The target is a DUF1488 domain-containing protein from Variovorax.

Target sequence: MTNAINLKDSHLIEFSVYSGGQRIICFIRYEALKDHLGATSGSVVDVLEANRGCIDPVAIRVANRTPDGGHVIVETSDL

Starting binder sequence: MSRKSKKKILDIFILLADEIEKRFISKDQKQILQDFKDLAKRAKESDLSTEEWFDLYDFLRDALQEAENQ

Here is the predicted structure of the unmutated complex.
């Protein structure tokens, strides 16, 4: 498992999930963490890491509907 | 790994590199980051396995984060 990378200018966090042994590189928007999980801009990485149990399945669902070559982005509406 | 998947990983790496580069304060750190970006671009022409691509990606990610945290 790799550490998440905080993209402060884009307001995204990059992280990886694993499904069926396959690694999927994903992003989640700051707004999803702030609006649904109580994050602030200073706590978004900590909130993501504390909530991976519910976020990872959501990211896998988004990945399943993302066209090949498209980026997997968890939006506010996905939580 | 498909060509589309390799391209996607490299695009994500370039996105990460550009974001973190804005935080570098020294010429040496900027050069190191540029060398890693150049390596990543050349690696897309390589015939690496999926595992080797992710290992390279993780190595470059870790190098970028280390440079940010100097």
């Amino acid at each position: 498992m790799t550490n998440a990378i905080n993209l402060k200018d884009s307001h995204l966090i990059e992280f990886s999930v694993y499904s069926g042994g396959q690694r999927i590189i994903c992003f989640i928007r700051y707004e999803a963490l702030k609006d649904h999980l109580g994050a602030t801009s200073g706590s978004v990485v900590d909130v993501l890491e504390a909530n991976r149990g519910c976020i990872d399945p959501v990211a896998i669902r988004v990945a399943n509907r993302t066209p090949d070559g498209g980026h997997v982005i968890v939006e506010t509406s996905d939580l | 790994m498909s060509r589309k998947s390799k391209k996607k990983i490299l695009d994500i790496f370039i996105l990460l590199a550009d974001e973190i580069e804005k935080r570098f304060i020294s010429k040496d750190q900027k050069q190191i980051l540029q060398d890693f970006k150049d390596l990543a671009k050349r690696a897309k022409e390589s015939d690496l396995s999926t595992e080797e691509w992710f290992d390279l990606y993780d190595f470059l990610r870790d190098a970028l984060q280390e440079a940010e945290n100097q």

Every structure and binding effect described here is predicted by computation, and none has been measured in a laboratory.

## Positions 8, 19, 57 and 61

If Lys8Asn/Glu19Lys/Tyr57Gln/Arg61Tyr were the only difference from the starting binder, would predicted binding remain the same? No, it would fall sharply.

In the starting design, Lys8 and Glu19 on helix 1 hydrogen-bond to target loops, at Gly70 and from Lys8 to Ser10 respectively. On helix 3, Tyr57 hydrogen-bonds to the target's Glu14 and Arg61 forms a salt bridge with it. The mutant cannot be placed reliably, so the damage cannot be traced to one edit.

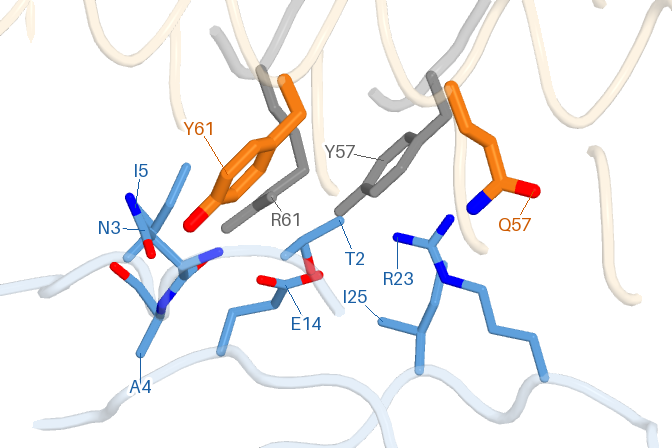
Arg61Tyr/Tyr57Gln laid onto the earlier pose near target Ile5, Glu14 and Ile25, with old side chains gray, new ones orange and target residues blue. Each close-up shows one of several predicted models, with close polar atoms joined by dashes; a bond that most other predictions lack is treated as absent in the text.

## Positions 11, 16, 58 and 61

What is the call on Asp11Asn/Leu16Ile/Asp58Glu/Arg61Trp: keep, cut or indifferent? Cut; predicted binding is far worse.

The binder's Leu16 rests against target Ile5, Leu7 and Glu14, Asp58 pairs with target Arg23, and Asp11 only grazes target His71. The mutant's pose is uncertain. Glutamate preserves the charge at 58, but tryptophan at 61 is bulky and neutral, and may fit poorly among polar neighbors.

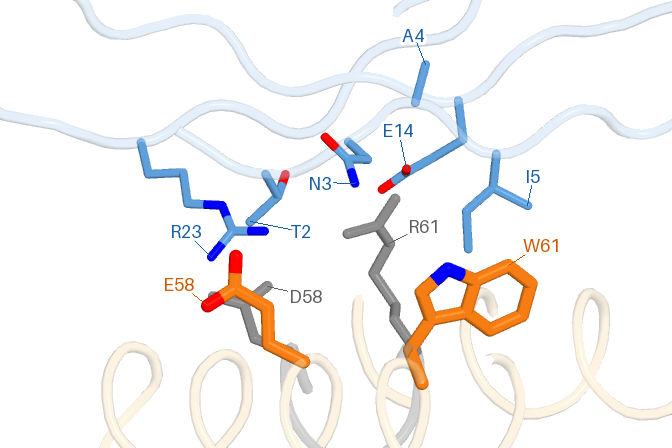
Arg61Trp/Asp58Glu laid onto the earlier pose near target Ile5, Glu14 and Arg23.

## Positions 15, 19 and 61

Is the Leu15Ile/Glu19Asn/Arg61Asn mutant predicted to bind more strongly? No, it appears to bind much more weakly.

The binder's Leu15 touches target Phe27, while Glu19 and Arg61 both reach out to make hydrogen bonds. Asparagine is polar too, but may be too short to replace either. With no dependable pose, that remains an inference.

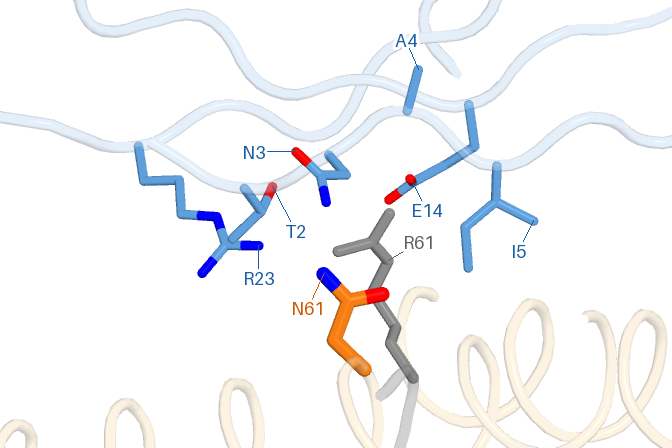
Arg61Asn laid onto the earlier pose near target Thr2, Asn3, Ile5 and Glu14.

## Positions 12, 16 and 54

Would predicted binding stay the same with Ile12Phe/Leu16Phe/Phe54Met? No, it would decrease.

These binder positions supply hydrophobic contact with the target's strands: Ile12 with Ile25 and Phe27, Leu16 with Ile5 and Leu7, and Phe54 with Arg23 and Ile25. The replacements are also hydrophobic, yet the pose becomes doubtful. Shape probably matters, and the new rings may crowd helix 1.

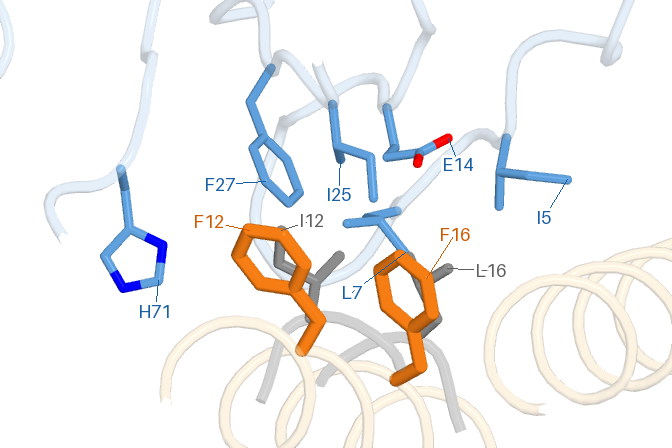
Ile12Phe/Leu16Phe near target Ile5, Leu7, Ile25 and Phe27.

## Positions 8, 57 and 61

Keep, cut or indifferent for Lys8Ile/Tyr57Asn/Arg61Ala? Cut; computed binding worsens greatly.

The binder's Lys8 lies along target Gly69 to His71 and hydrogen-bonds to the backbone there, which an isoleucine side chain cannot do. Both of helix 3's polar partners for target Glu14 also shrink. Either loss could matter, but no trustworthy pose emerges to separate them.

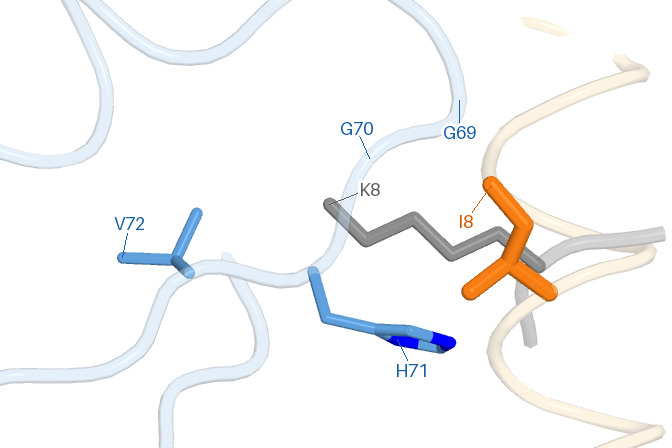
Lys8Ile laid onto the earlier pose near target Gly69, Gly70 and His71.

## Positions 8, 54, 61 and 65

Is Lys8Ser/Phe54Gln/Arg61Phe/Gln65Tyr expected to strengthen binding? No, it appears to weaken it substantially.

The binder's Arg61 and Gln65 both lean on target Ile5. Rings might seem to suit that hydrophobic neighbor, but phenylalanine gives up arginine's hydrogen bonding. The mutant also shortens Lys8 and removes the Phe54 ring from beside target Ile25, and its placement is unresolved.

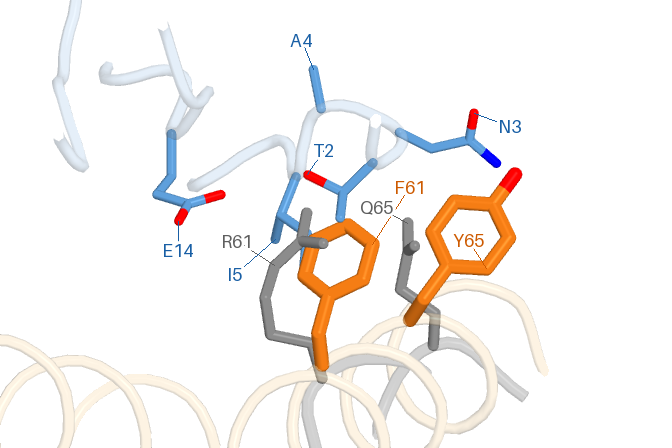
Arg61Phe/Gln65Tyr laid onto the earlier pose near target Asn3, Ile5 and Glu14.

## Positions 4 and 57

If only Lys4Ala/Tyr57Arg changed, would predicted binding hold steady? No, it would drop steeply.

The binder's Lys4 touches target Asp68, which alanine may not reach. Arginine at 57 could in principle pair with target Glu14, but it lacks the ring that covers target Ile25 and brings positive charge toward target Arg23. The pose is too uncertain to confirm these explanations.

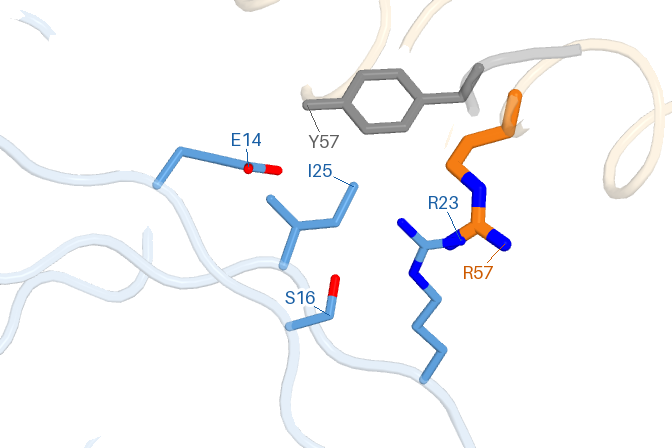
Tyr57Arg laid onto the earlier pose near target Glu14, Arg23 and Ile25.

## Positions 5 and 68

How about Ser5Ala/Glu68Asn: keep, cut or indifferent? Keep; predicted binding improves, and this mutant becomes the working design.

Near the end of helix 3, Glu68 had no lasting target contact. Asn68 hydrogen-bonds to the backbone of target Asn6 and rests against target Lys8. On helix 1, Ala5 gives up serine's faint contact with target Asp68. The binder's Leu64 now meets target Ile5 as Leu16 leaves it, and Tyr57 and Arg61 settle against target Glu14. The new backbone bond is a plausible source of the gain, though neither edit is tested alone.

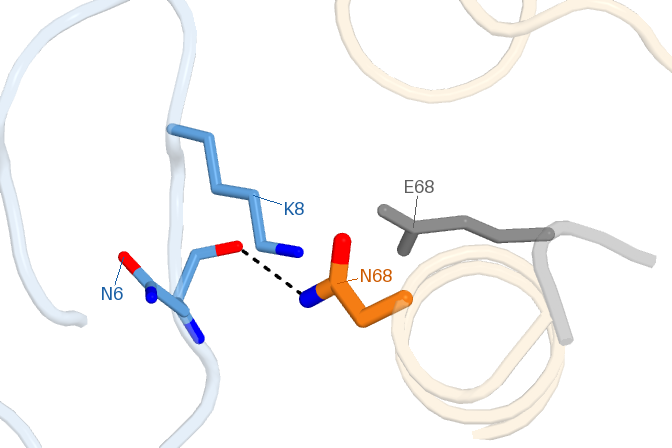
Glu68Asn near target Asn6 and Lys8, with the old binder laid onto the new pose.

## Positions 9, 55 and 57

Is the Ile9Leu/Asp55Gln/Tyr57His mutant predicted to bind more strongly? Yes, much more strongly, and all three edits join the working design.

The binder's His57 does what tyrosine did with a smaller ring, hydrogen-bonding to target Glu14 and lying against it and Ile25. Leu9 newly brushes target Ile25, while position 55 stays out of contact. Arg61 actually loses its salt bridge to target Glu14 and its bond to the target's Asn3 backbone. The contacts do not explain so large a gain.

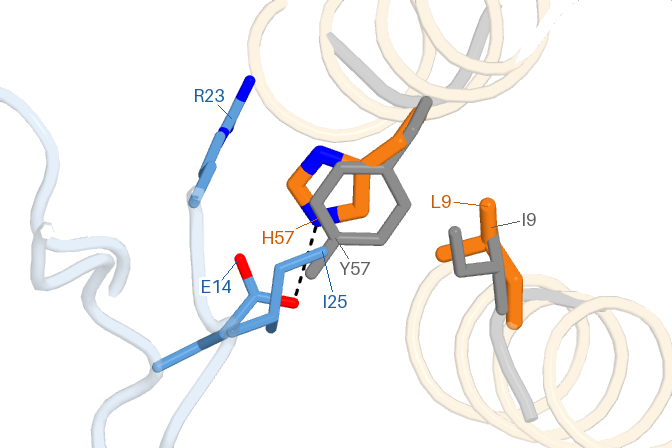
Tyr57His/Ile9Leu near target Glu14, Arg23 and Ile25.

## Positions 8, 12, 65 and 68

Would Lys8Thr/Ile12Val/Gln65Tyr/Asn68Glu leave the working design's predicted binding unchanged? No, it would lower it sharply.

The binder's Thr8 finds a backbone bond at target Gly69 instead of Gly70, and Val12 still meets target Ile25 and Phe27. But Tyr65 leaves target Ile5, and Glu68 loses the bond to the target's Asn6 backbone. Leu16 and Leu64 also part from target Leu7. New contacts elsewhere apparently cannot offset a looser hold on this strand.

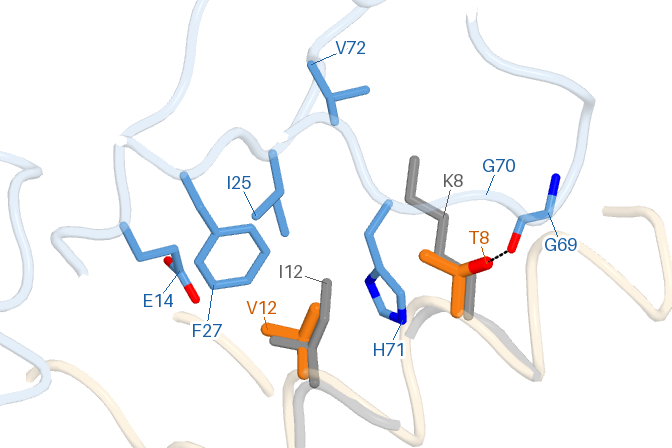
Lys8Thr/Ile12Val near target Ile25, Phe27, Gly69 and His71.

## Positions 8 and 54

Should Lys8Ser/Phe54Ala be kept, cut or met with a shrug? Cut; modelled binding is far worse.

Both binder side chains shrink. Ser8 only skims the target's Gly69 to His71 loop, without lysine's hydrogen bond, and Ala54 no longer reaches target Arg23 or Ile25. The salt bridge from binder Lys22 to target Asp9 also disappears. Lost contact on both helices probably accounts for the decline.

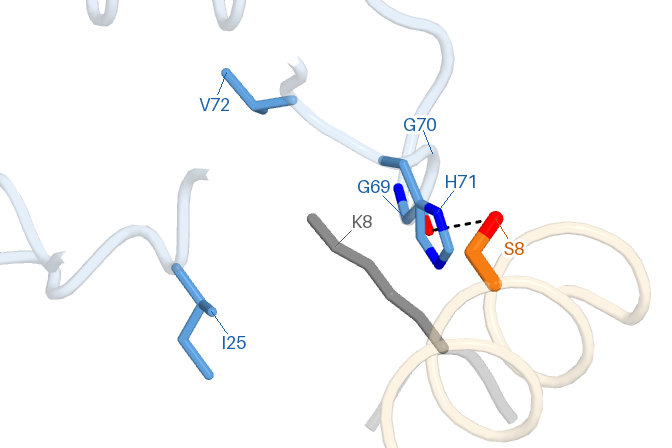
Lys8Ser near target Gly69, Gly70 and His71.

## Positions 11, 15 and 57

Does Asp11Ser/Leu15Ile/His57Tyr raise predicted affinity? No, it appears to lower it greatly.

Locally, little looks amiss. The binder's Ser11 gains a hydrogen bond to target His71, and Tyr57 keeps the one to target Glu14 while also touching target Arg23. However, Ile15 and Leu64 lose target Leu7, Asn68 leaves target Lys8, and Lys22 loses its salt bridge. An added hydrogen bond need not mean a better design.

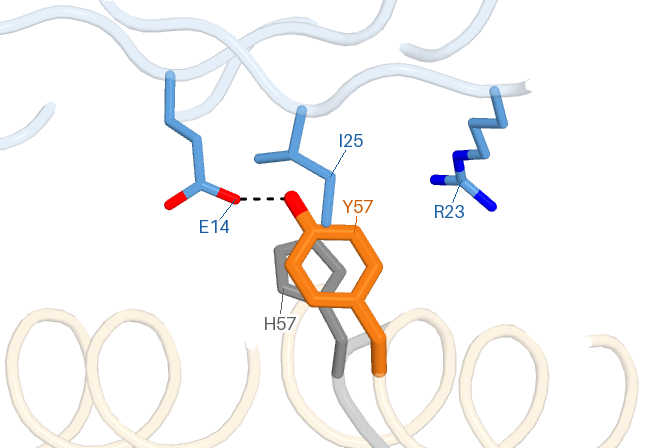
His57Tyr near target Glu14, Arg23 and Ile25.

## Positions 8 and 58

With Lys8Phe/Asp58Arg as the only difference, would predicted binding remain the same? No, it would decrease markedly.

Phenylalanine at binder position 8 cannot supply lysine's hydrogen bond to target Gly70. Arginine at 58 replaces the acidic partner of target Arg23 with a like charge. Repulsion is a reasonable suspect, but the mutant has no reliable pose in which to check it.

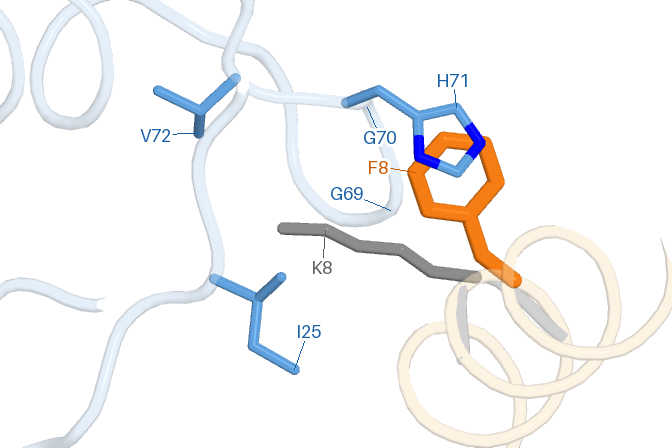
Lys8Phe laid onto the earlier pose near target Gly69, Gly70 and His71.

## Positions 64 and 68

What is the call on Leu64Met/Asn68His: keep, cut or indifferent? Cut; predicted binding worsens a great deal.

The binder's Leu64 spans target Ile5 and Leu7, whereas methionine meets only Ile5. His68 loses the bond to the target's Asn6 backbone and hardly reaches target Lys8. On helix 1, Glu19 also lets go of target Ser10. As with glutamate, the longer side chain at 68 seems unable to reproduce asparagine's geometry.

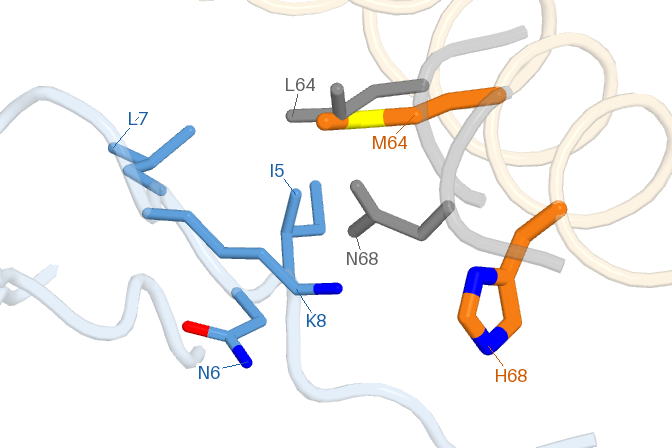
Asn68His/Leu64Met near target Ile5, Asn6, Leu7 and Lys8.

## Positions 54 and 57

Is the Phe54Ala/His57Tyr mutant predicted to bind more strongly? No, it appears far weaker.

The binder's Ala54 again abandons target Arg23 and Ile25. Tyr57 retains its hydrogen bond to target Glu14 but no longer lies against it, and Leu16 and Leu64 lose target Leu7. Each edit has now appeared in another poor mutant, which argues for Phe54 and His57 without isolating either.

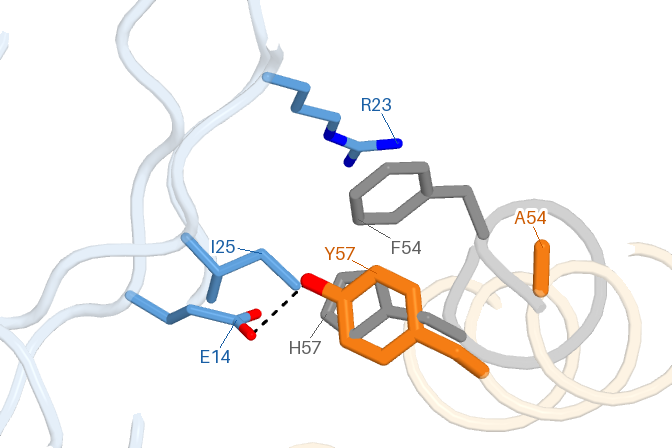
His57Tyr/Phe54Ala near target Glu14, Arg23 and Ile25.

## Positions 11, 19, 54 and 68

Would predicted binding stay level with Asp11Asn/Glu19Asp/Phe54Met/Asn68Asp? No, it would fall a long way.

These edits look conservative, yet the pose becomes unreliable. The binder's Glu19 bonds to the target backbone from Lys8 to Ser10, and aspartate may fall short. Asp68 keeps asparagine's size but cannot donate a side-chain hydrogen bond, which may matter at the target's Asn6. Met54 removes a ring, while position 11 has little contact to lose.

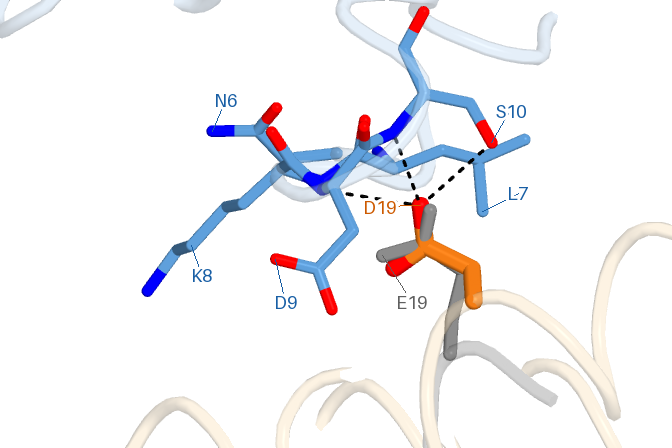
Glu19Asp near target Leu7, Lys8, Asp9 and Ser10.

## Positions 8, 14, 15 and 17

Keep, cut or indifferent for Lys8Asn/Ile14Glu/Leu15Ile/Ala17Asn? Keep; predicted binding improves, and these edits enter the working design.

The binder's Asn8 stays against target Gly69 and trades the Gly70 backbone bond for one to His71. Ile15 gives up target Phe27 and only grazes Leu7 and His71, and Leu64 loses target Leu7 too. Binder positions 14 and 17 make no steady target contact before or after. The contacts do not clearly explain the gain. Lys8Asn and Leu15Ile both appeared in poor mutants earlier, so an edit cannot be judged from its company alone.

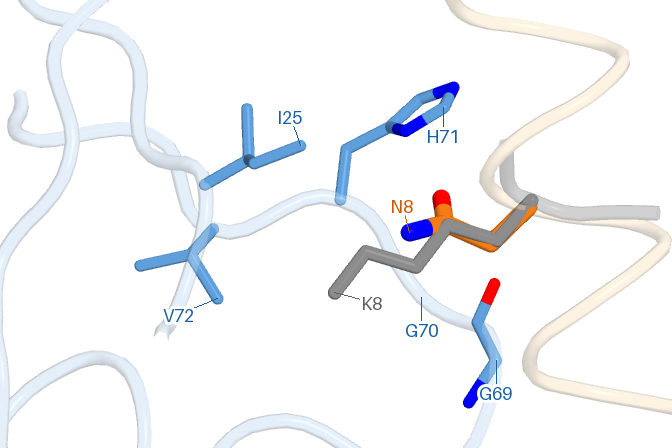
Lys8Asn near target Gly69, Gly70 and His71.

## What the target wants

The best design overall carries Ser5Ala/Lys8Asn/Ile9Leu/Ile14Glu/Leu15Ile/Ala17Asn/Asp55Gln/Tyr57His/Glu68Asn. It is predicted to bind far better than the start, with a confidently modelled interface.

Final binder sequence: MSRKAKKNLLDIFEILNDEIEKRFISKDQKQILQDFKDLAKRAKESDLSTEEWFQLHDFLRDALQEANNQ

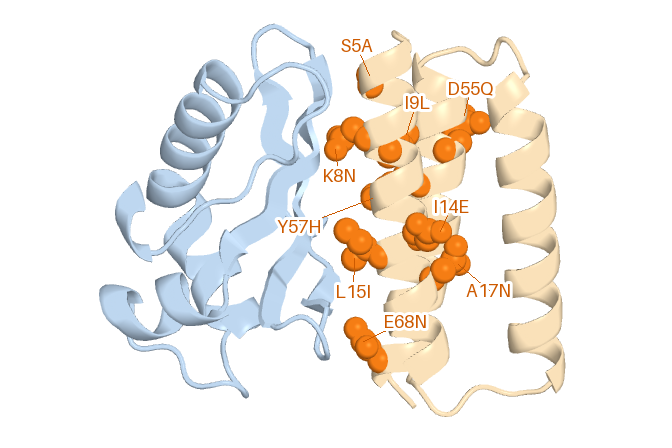
The whole final complex, with the target pale blue, the binder pale orange and side chains that differ from the start as orange spheres.

The predictions favor hydrophobic cover for the target's strands: binder Ile12 over Ile25 and Phe27, Phe54 over Arg23 and Ile25, and Leu64, with Arg61 and Gln65, against Ile5.

They also favor polar side chains of suitable reach. On helix 3, that means the small hydrogen-bonding ring of His57 at target Glu14, acidic Asp58 at target Arg23, and the amide of Asn68 at the target's Asn6 backbone. On helix 1, it means Glu19 at the target's Lys8 to Ser10 loop, Lys22 at target Asp9, and asparagine or lysine at position 8 for the target's Gly69 to His71 loop.

They discourage removing the ring at binder position 54 or 57, shortening Glu19, reversing the charge at 58, placing a hydrophobic residue at 8, and replacing Asn68. Every mutant that replaces Arg61 also fares poorly, although its salt bridge appears dispensable. All these edits come in groups, so the preferences at individual positions remain inferences.